The target is a DUF4177 domain-containing protein from a Flavobacteriales bacterium. The site in question is a largely helical patch rich in lysine and arginine, and the binder is an antibody Fv made of VH and VL chains.

Target sequence: MAQTRPAPKKAVDRKPATKDNIRQEKPTVYSYMIMEVVEVKSKKEPTVLQFKFESLDRRISDKYQNSFKNVKTVIDALNKLGQRGWELVSVENRRYFLKNKFVAKRP

Starting design: VH: QVQLVQSGAEVKKPGSSVKVSCKAFGGSSDVYYVSWVRQAPGQGLEWMGRILRVYDTTNYAQKFQGRVTLIADKSTNTAYMELSSLRSEDTAVYYCAGDGVTEDDDIEQIWGQGTMVTVSS VL: DIQMTQSPSSLSASVGDRVTITCRASQGIFNLLAWYQQKPEKAPKSLIYAASTLQSGVPSRFSGSGSGTDFTLTISSLQPEDFATYYCQQLLSEPYTFGGGTKVEIK

Predicted complex (target, then binder):
């Protein structure tokens, strides 16, 4: 019976834990950003949208502020944010709350 | 590559104003964020304020609030810093520092060469 | 305002030395810290942002570490062109204050 081919139907086979086998786990860290959709009204032109960004790191939100200056729709904005790894968490009064995964580096 | 070129040195009397320009040249990157930093002779760096050119949003260090005005001129790709009510302790080199985005979506910061402003009677 | 304390204020070193400069924030600033190099009569040059990310074109002998309140700039093998004054800057909240600088001189 020493060399059976079939895998057990319920496998509870575990290697003994040793210090050498224990792997360090990296915590999942999220950063957050808010996108605000602002309507810009004009007497002679259709209403257009602007996208304003807020984050703890102002360099990041200012970068997005510039990168999204020519974006015209919320859907296009969300798709571009998704391409950069931002997930929509919630929406309140034209404020879109976003999170992004950030893997902490081990020393 | 984007370069920032500042206006030339100025000698000013106490109580007057100075306006320093910072013009962006070259590169495909749009310089969208300009901060202003000064350095008195033999001293360290001092942050004065910044302007986000997209919507002309400005923020100033409280020390300069009411005396400094930052301006962006999108048509000439030029930022300006105006400092009023000059005193002798405003004698310093004034730097602009601009942020742009590389093709890899990274932030790149470029500094102007500096503008010496001397305030003396 | 967040105060940034650099140490030492000056140091003397020889070509090939390992140089360590520290910067301490008066409150936690996460990793929102940048390092700059300035040579006499020249504009500052950006070296490191986000505490540890080298700016493009910066030699790999430069490295940054730290988070929270305590940060370190290390030059692994000092070169003749590295004699300069080094500044840290916090980027958490305005005014984005600089440290007092560390002058690295030839011995």
């Amino acid at each position: 019976m020493a060399q059976t081919r079939p895998a057990p139907k319920k496998a509870v086979d575990r290697k003994p834990a040793t210090k050498d086998n224990i792997r360090q786990e990296k915590p999942t860290v999220y950063s957050y950003m808010i996108m605000e959709v602002v309507e810009v009204k004009s007497k002679k032109e259709p209403t257009v949208l602007q996208f304003k960004f807020e984050s703890l790191d102002r360099r990041i939100s200012d970068k997005y502020q510039n990168s999204f200056k020519n974006v015209k729709t919320v859907i296009d904005a969300l798709n571009k944010l998704g391409q950069r790894g931002w997930e929509l968490v919630s929406v309140e009064n034209r404020r879109y709350f976003l999170k992004n995964k950030f893997v902490a580096k081990r020393p | 590559q984007v370069q920032l070129v500042q206006s030339g040195a100025e000698v000013k009397k106490p109580g007057s104003s100075v306006k320093v320009s910072c013009k962006a040249f070259g590169g495909s990157s749009d310089v969208y964020y300009v901060s202003w930093v000064r350095q008195a002779p033999g001293q360290g760096l001092e942050w004065m304020g910044r302007i986000l050119r997209v919507y002309d949003t400005t923020n100033y260090a409280q020390k300069f609030q009411g005396r400094v005005t930052l301006i962006a001129d999108k048509s000439t790709n030029t930022a300006y810093m105006e400092l009023s009510s000059l005193r002798s302790e405003d004698t310093a080199v004034y730097y602009c520092a601009g942020d742009g985005v590389t093709e890899d979506d990274d932030i790149e910061q470029i500094w102007g060469q500096g503008t010496m402003v001397t305030v003396s009677s | 305002d967040i105060q940034m304390t650099q140490s030492p204020s000056s140091l003397s070193a020889s070509v090939g030395d390992r140089v360590t400069i520290t910067c301490r924030a008066s409150q936690g600033i996460f990793n929102l810290l940048a390092w700059y190099q300035q040579k006499p009569e020249k504009a500052p040059k950006s070296l490191i942002y986000a505490a540890s990310t080298l700016q493009s074109g910066v030699p790999s002998r430069f490295s940054g570490s730290g988070s929270g309140t305590d940060f370190t700039l290390t030059i692994s093998s000092l070169q003749p062109e590295d004699f300069a004054t080094y500044y840290c800057q916090q980027l958490l909240s305005e005014p984005y204050t600089f440290g007092g600088g560390t002058k690295v001189e030839i011995k």

Residues are numbered sequentially along each chain, not by an antibody scheme. At the start, the VH loops cover the target helix around Asp62, Lys63 and Asn66, while VL rests against target Leu56. All structures and binding outcomes here are computed, not measured.

Q: Before I order VH Y32F/D56G, is it predicted to hurt binding?

A: No, it is predicted to be essentially neutral, so the starting design stays. In CDR-H1, Phe32 packs against target Asp62, Lys63 and Asn66 just as tyrosine does, and CDR-H2 position 56 has no steady contact either way. Elsewhere, VH Asp106 gains a salt bridge to target Lys105, while VH Tyr55 leaves target Gln50.

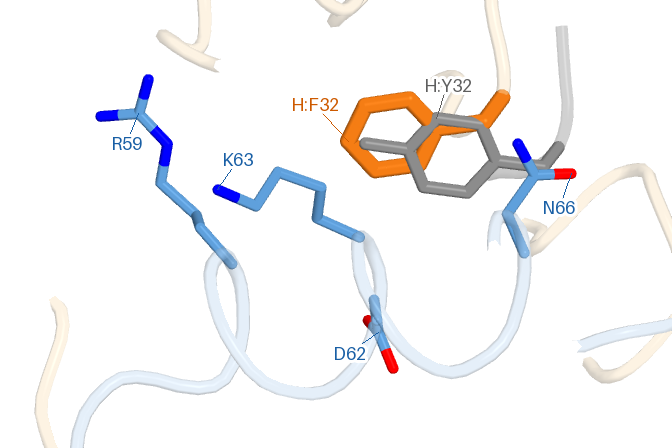
VH Y32F beside target Asp62, Lys63 and Asn66, with the old side chain gray, the new one orange and target residues blue. Dashes in these pictures mark polar contacts in a single prediction; a bond that most other predictions lack is treated as absent in the text.

Q: Is VH Y33W modelled as a stronger binder than the starting design, or a weaker one?

A: A far weaker one, by prediction. Tyr33 in CDR-H1 lies against target Asp62, and with tryptophan the complex has no reliable pose. The larger ring may simply not fit.

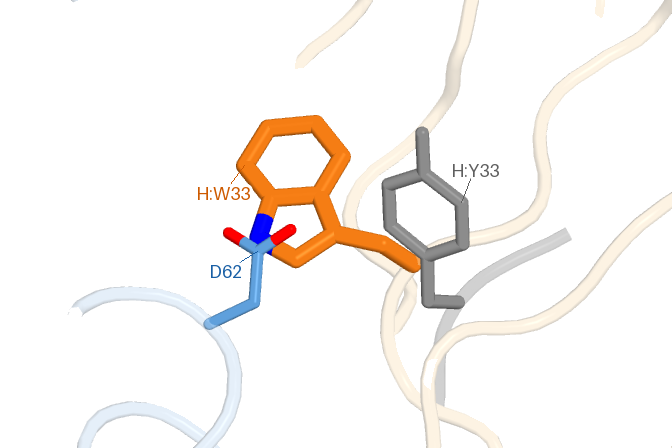
VH Y33W beside target Asp62.

Q: What is the expected outcome of VH Y32F alone?

A: Binding is likely comparable to the start, which remains the best design so far. The ring keeps its contacts with target Asp62, Lys63 and Asn66, suggesting that the hydroxyl is dispensable. VH Asn59 also gains a hydrogen bond to target Arg58.

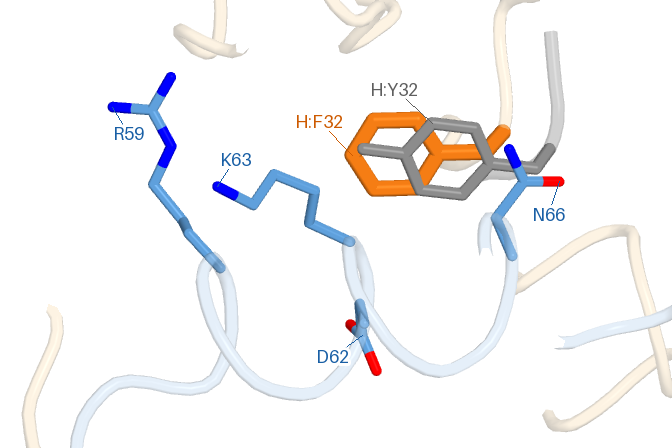
VH Y32F with target Arg59, Asp62, Lys63 and Asn66.

Q: True or false: VH D56G alone would cost some predicted binding?

A: True, the predicted loss is large, and the binder can no longer be placed with confidence. VH Asp56 has no steady target contact, so contacts don't explain this. Glycine might loosen CDR-H2, but that leaves open why it is tolerated alongside Y32F.

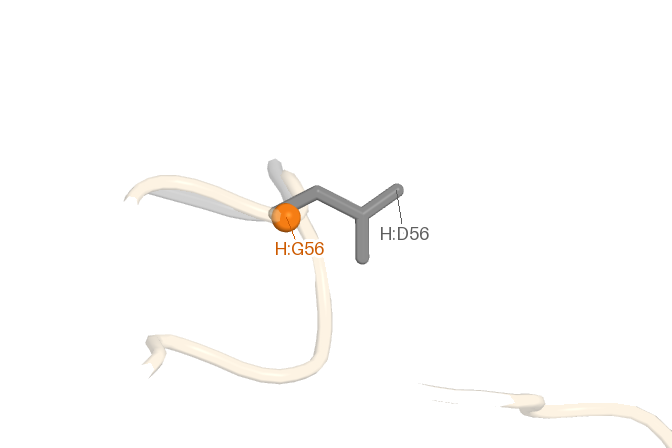
VH D56G laid onto the earlier design's pose, with no target residue close enough to draw.

Q: Before I order VH Y32F/G100R, is it expected to hurt binding?

A: No, it is predicted to help, and this becomes the best design so far. VH Phe32 keeps the same target partners, and neither glycine nor arginine at CDR-H3 position 100 makes a steady contact. The pose shifts, easing VH Tyr33 away from target Asp62 and VH Leu52 off target Gln65. Since Y32F alone is neutral, the arginine probably makes the difference, perhaps by reshaping its loop.

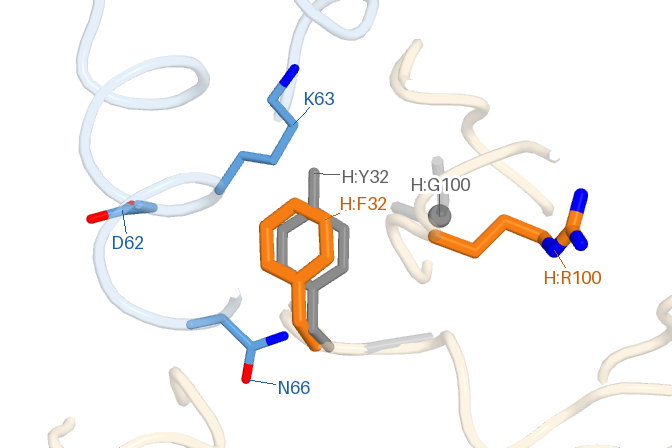
VH Y32F/G100R near target Asp62, Lys63 and Asn66, with the old binder laid onto the new pose.

Q: Does VH Y33P/VL L91V come out stronger or weaker than the best design so far?

A: Far weaker in the prediction. VH Pro33 packs against target Asp62, which tyrosine only grazes, and VL Val91 in CDR-L3 gains a contact with target Arg59. But the pose moves, and despite other new contacts, VH Phe32 loses target Asp62, Lys63 and Asn66. That loss may be the cause, though neither substitution can be singled out.

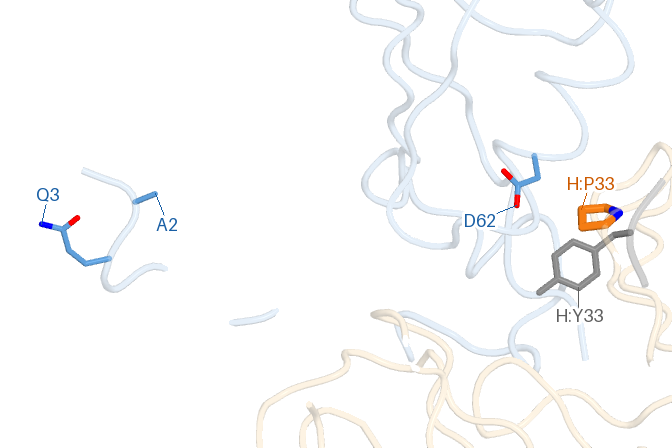
VH Y33P with target Ala2, Gln3 and Asp62.

Q: How is VH Y33A expected to compare with the best design so far?

A: Predicted binding improves, and the substitution is carried forward with Y32F/G100R. Alanine gives up tyrosine's faint touch on target Asp62, and the binder resettles. VH Arg50 now forms a salt bridge with that aspartate, VH Leu52 regains target Gln65, and VH Asn59 hydrogen-bonds to target Arg58. A small residue plausibly makes room for CDR-H2 without constraining the backbone as proline does.

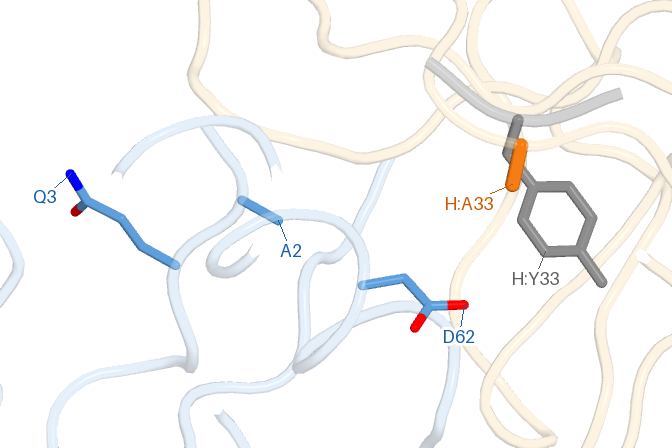
VH Y33A with target Ala2, Gln3 and Asp62.

Q: True or false: the reversion VH F32Y would cost some predicted binding?

A: False; predicted binding is retained. Tyrosine keeps the packing against target Asp62, Lys63 and Asn66 and adds a hydrogen bond to the backbone of target Arg59. That bond may only repay the cost of taking the hydroxyl out of water. VH Phe32 stays.

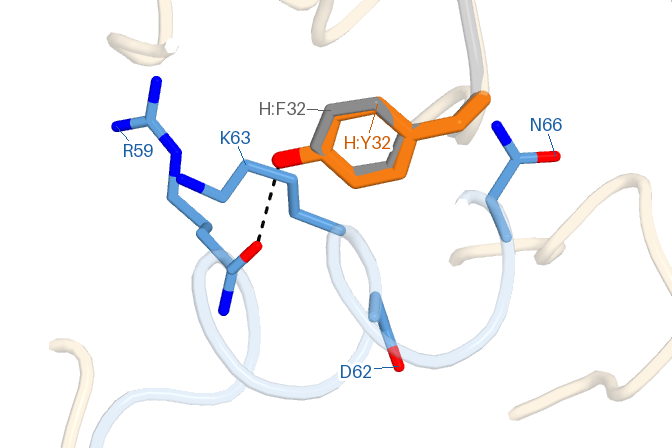
VH F32Y with target Arg59, Asp62, Lys63 and Asn66.

Q: Before I order VH V54W/V101R, is it predicted to hurt binding?

A: Yes, predicted binding suffers badly, and no dependable pose emerges. Val54 in CDR-H2 normally sits against target Gln65, Asn66 and Lys69, and Val101 in CDR-H3 against target Lys63. Tryptophan may crowd the first spot, or arginine may be repelled at the second; this variant cannot separate the two.

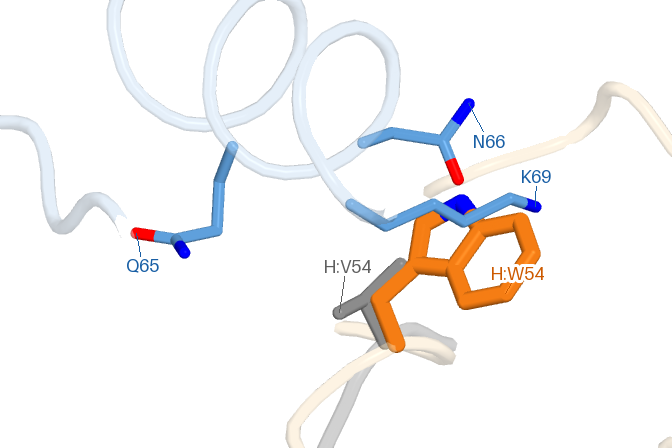
VH V54W laid onto the earlier design's pose, near target Gln65, Asn66 and Lys69.

Q: Which better describes VH T57W in the model: a stronger binder or a weaker one?

A: Neither; it is predicted to bind equivalently and is not kept. Thr57 in CDR-H2 just brushes target Arg58, whereas tryptophan reaches target Lys52 and Gln65. There seems to be room for bulk here, but little reward.

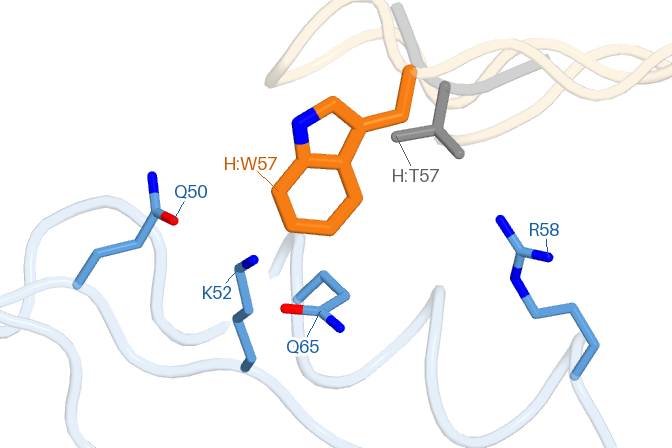
VH T57W with target Gln50, Lys52, Arg58 and Gln65.

Q: What is the expected outcome of VH L52I/V101F?

A: Binding is expected to be severely impaired. Isoleucine at CDR-H2 position 52 keeps target Asp62 but loses Gln65, while VH Phe101 touches target Asn66 as well as Lys63. The pose shifts, and VH Asp106 stops packing against target Lys105. Either the altered branching or the larger ring could be upsetting a close fit.

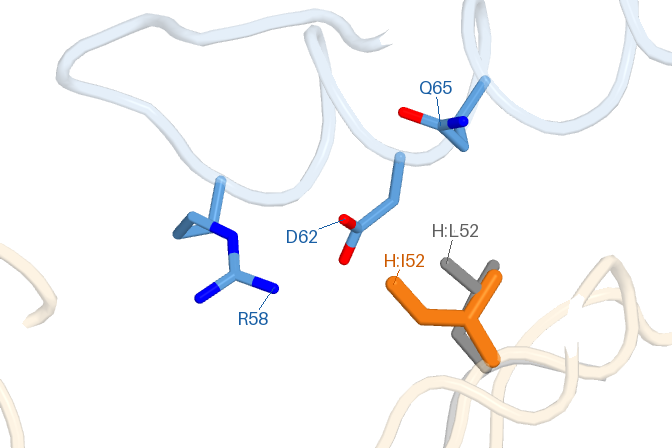
VH L52I with target Arg58, Asp62 and Gln65.

Q: True or false: VH F32P would cost some predicted binding?

A: True, predicted binding drops. Proline still meets target Asp62, Lys63 and Asn66, and VH Asp30 even gains a hydrogen bond to target Asn66, so the contacts don't account for it. Proline may strain CDR-H1 or be a poor replacement for a flat aromatic face.

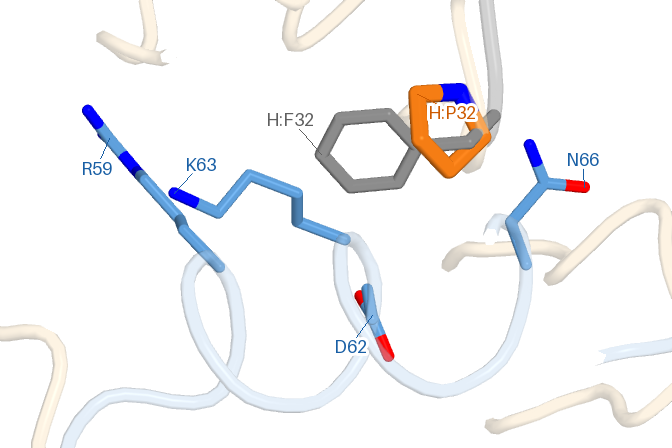
VH F32P with target Arg59, Asp62, Lys63 and Asn66.

Q: Before I order VH T57N/VL Y49S, is it expected to hurt binding?

A: No, the prediction is essentially neutral, and neither substitution is kept. VH Asn57 skims target Arg58 as threonine does. Serine at VL framework position 49 drops tyrosine's light contacts with target Arg59 and Lys105, which apparently contribute little.

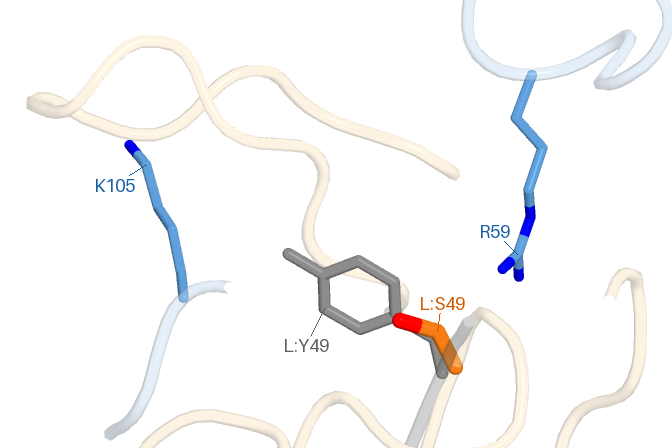
VL Y49S with target Arg59 and Lys105.

Q: Is VH I107V modelled as stronger or weaker than the best design so far?

A: Neither; modelled binding is equivalent, so isoleucine stays. The shorter CDR-H3 side chain keeps target Arg59 and Lys63 but no longer reaches Ile60, and VH Asp106 loses its packing against target Lys105. Both lost contacts look expendable here.

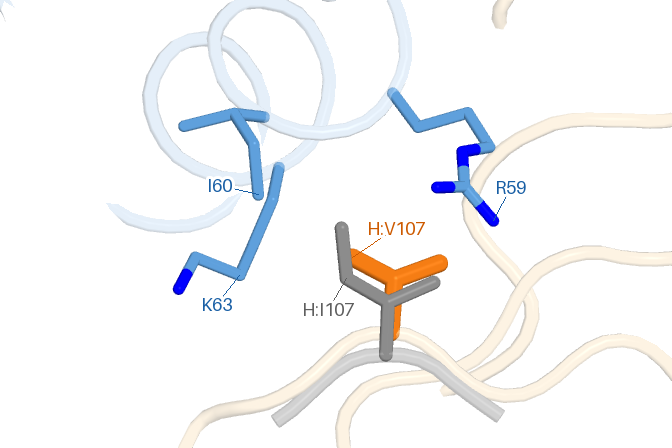
VH I107V with target Arg59, Ile60 and Lys63.

Q: What binding outcome is expected for VL Y49R?

A: It is likely comparable to the best design so far, which stands. Tyrosine grazes target Arg59 and Lys105, while arginine grazes target Asp57, Arg59 and Ile60. Such glancing contact may be why the added charge matters little.

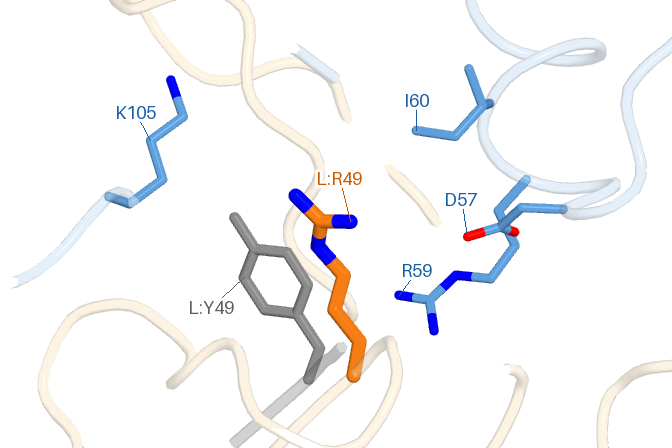
VL Y49R with target Asp57, Arg59, Ile60 and Lys105.

Q: True or false: VH F32W would cost some predicted binding?

A: True, and the predicted loss is large. Tryptophan contacts the same target Asp62, Lys63 and Asn66, and VH Tyr55 gains target Lys52, so no lost contact explains it. The double ring may fit this surface less well than a single one.

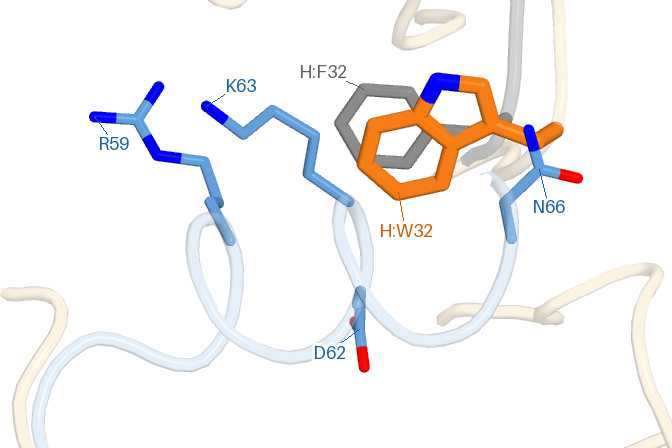
VH F32W with target Arg59, Asp62, Lys63 and Asn66.

Q: Before I order VL L91T, is it predicted to hurt binding?

A: No, it is computed to be essentially neutral, and leucine stays. Both side chains only brush target Leu56, so this CDR-L3 position seems to ask little of leucine's hydrophobic bulk.

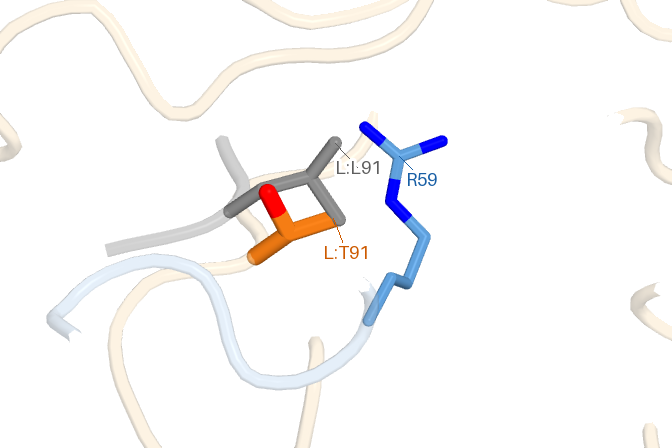
VL L91T with target Arg59.

The overall best design is VH Y32F/Y33A/G100R with VL unchanged. It is predicted to bind far better than the start, with moderate confidence in the modelled interface.

Final design: VH: QVQLVQSGAEVKKPGSSVKVSCKAFGGSSDVFAVSWVRQAPGQGLEWMGRILRVYDTTNYAQKFQGRVTLIADKSTNTAYMELSSLRSEDTAVYYCAGDRVTEDDDIEQIWGQGTMVTVSS VL: DIQMTQSPSSLSASVGDRVTITCRASQGIFNLLAWYQQKPEKAPKSLIYAASTLQSGVPSRFSGSGSGTDFTLTISSLQPEDFATYYCQQLLSEPYTFGGGTKVEIK

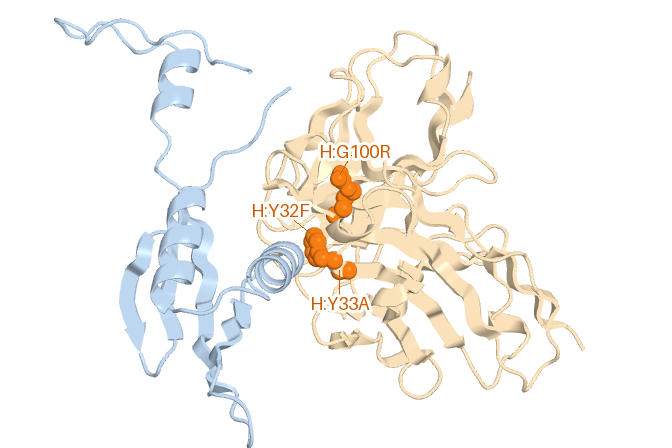
The whole final complex, with the target pale blue, the binder pale orange and the VH Y32F/Y33A/G100R side chains as orange spheres.

The predictions favor phenylalanine or tyrosine at VH 32, against target Asp62, Lys63 and Asn66. They favor alanine at VH 33, which seems to let VH Arg50 pair with target Asp62, and arginine at VH 100, whose benefit appears indirect.

Compact hydrophobic residues, VH Leu52, Val54, Val101 and Ile107, line the target helix, with valine also tolerated at 107, while VL Phe30 and Leu32 cover target Leu56. Acidic residues meet the site's positive charges: VH Asp105 with target Lys63 and Arg84, VH Asp106 with target Lys105, and VL Glu94 with target Arg58, although no variant substitutes them. VH 57 and VL 49 look permissive.

The predictions argue against tryptophan at VH 32 or 33, proline at VH 32, and VH D56G on its own. Proline at VH 33 and larger residues at VH 54 or 101 are also suspect, though they appear only in paired substitutions. On this target, predicted binding seems to depend more on how the loops seat against the helix than on adding contacts.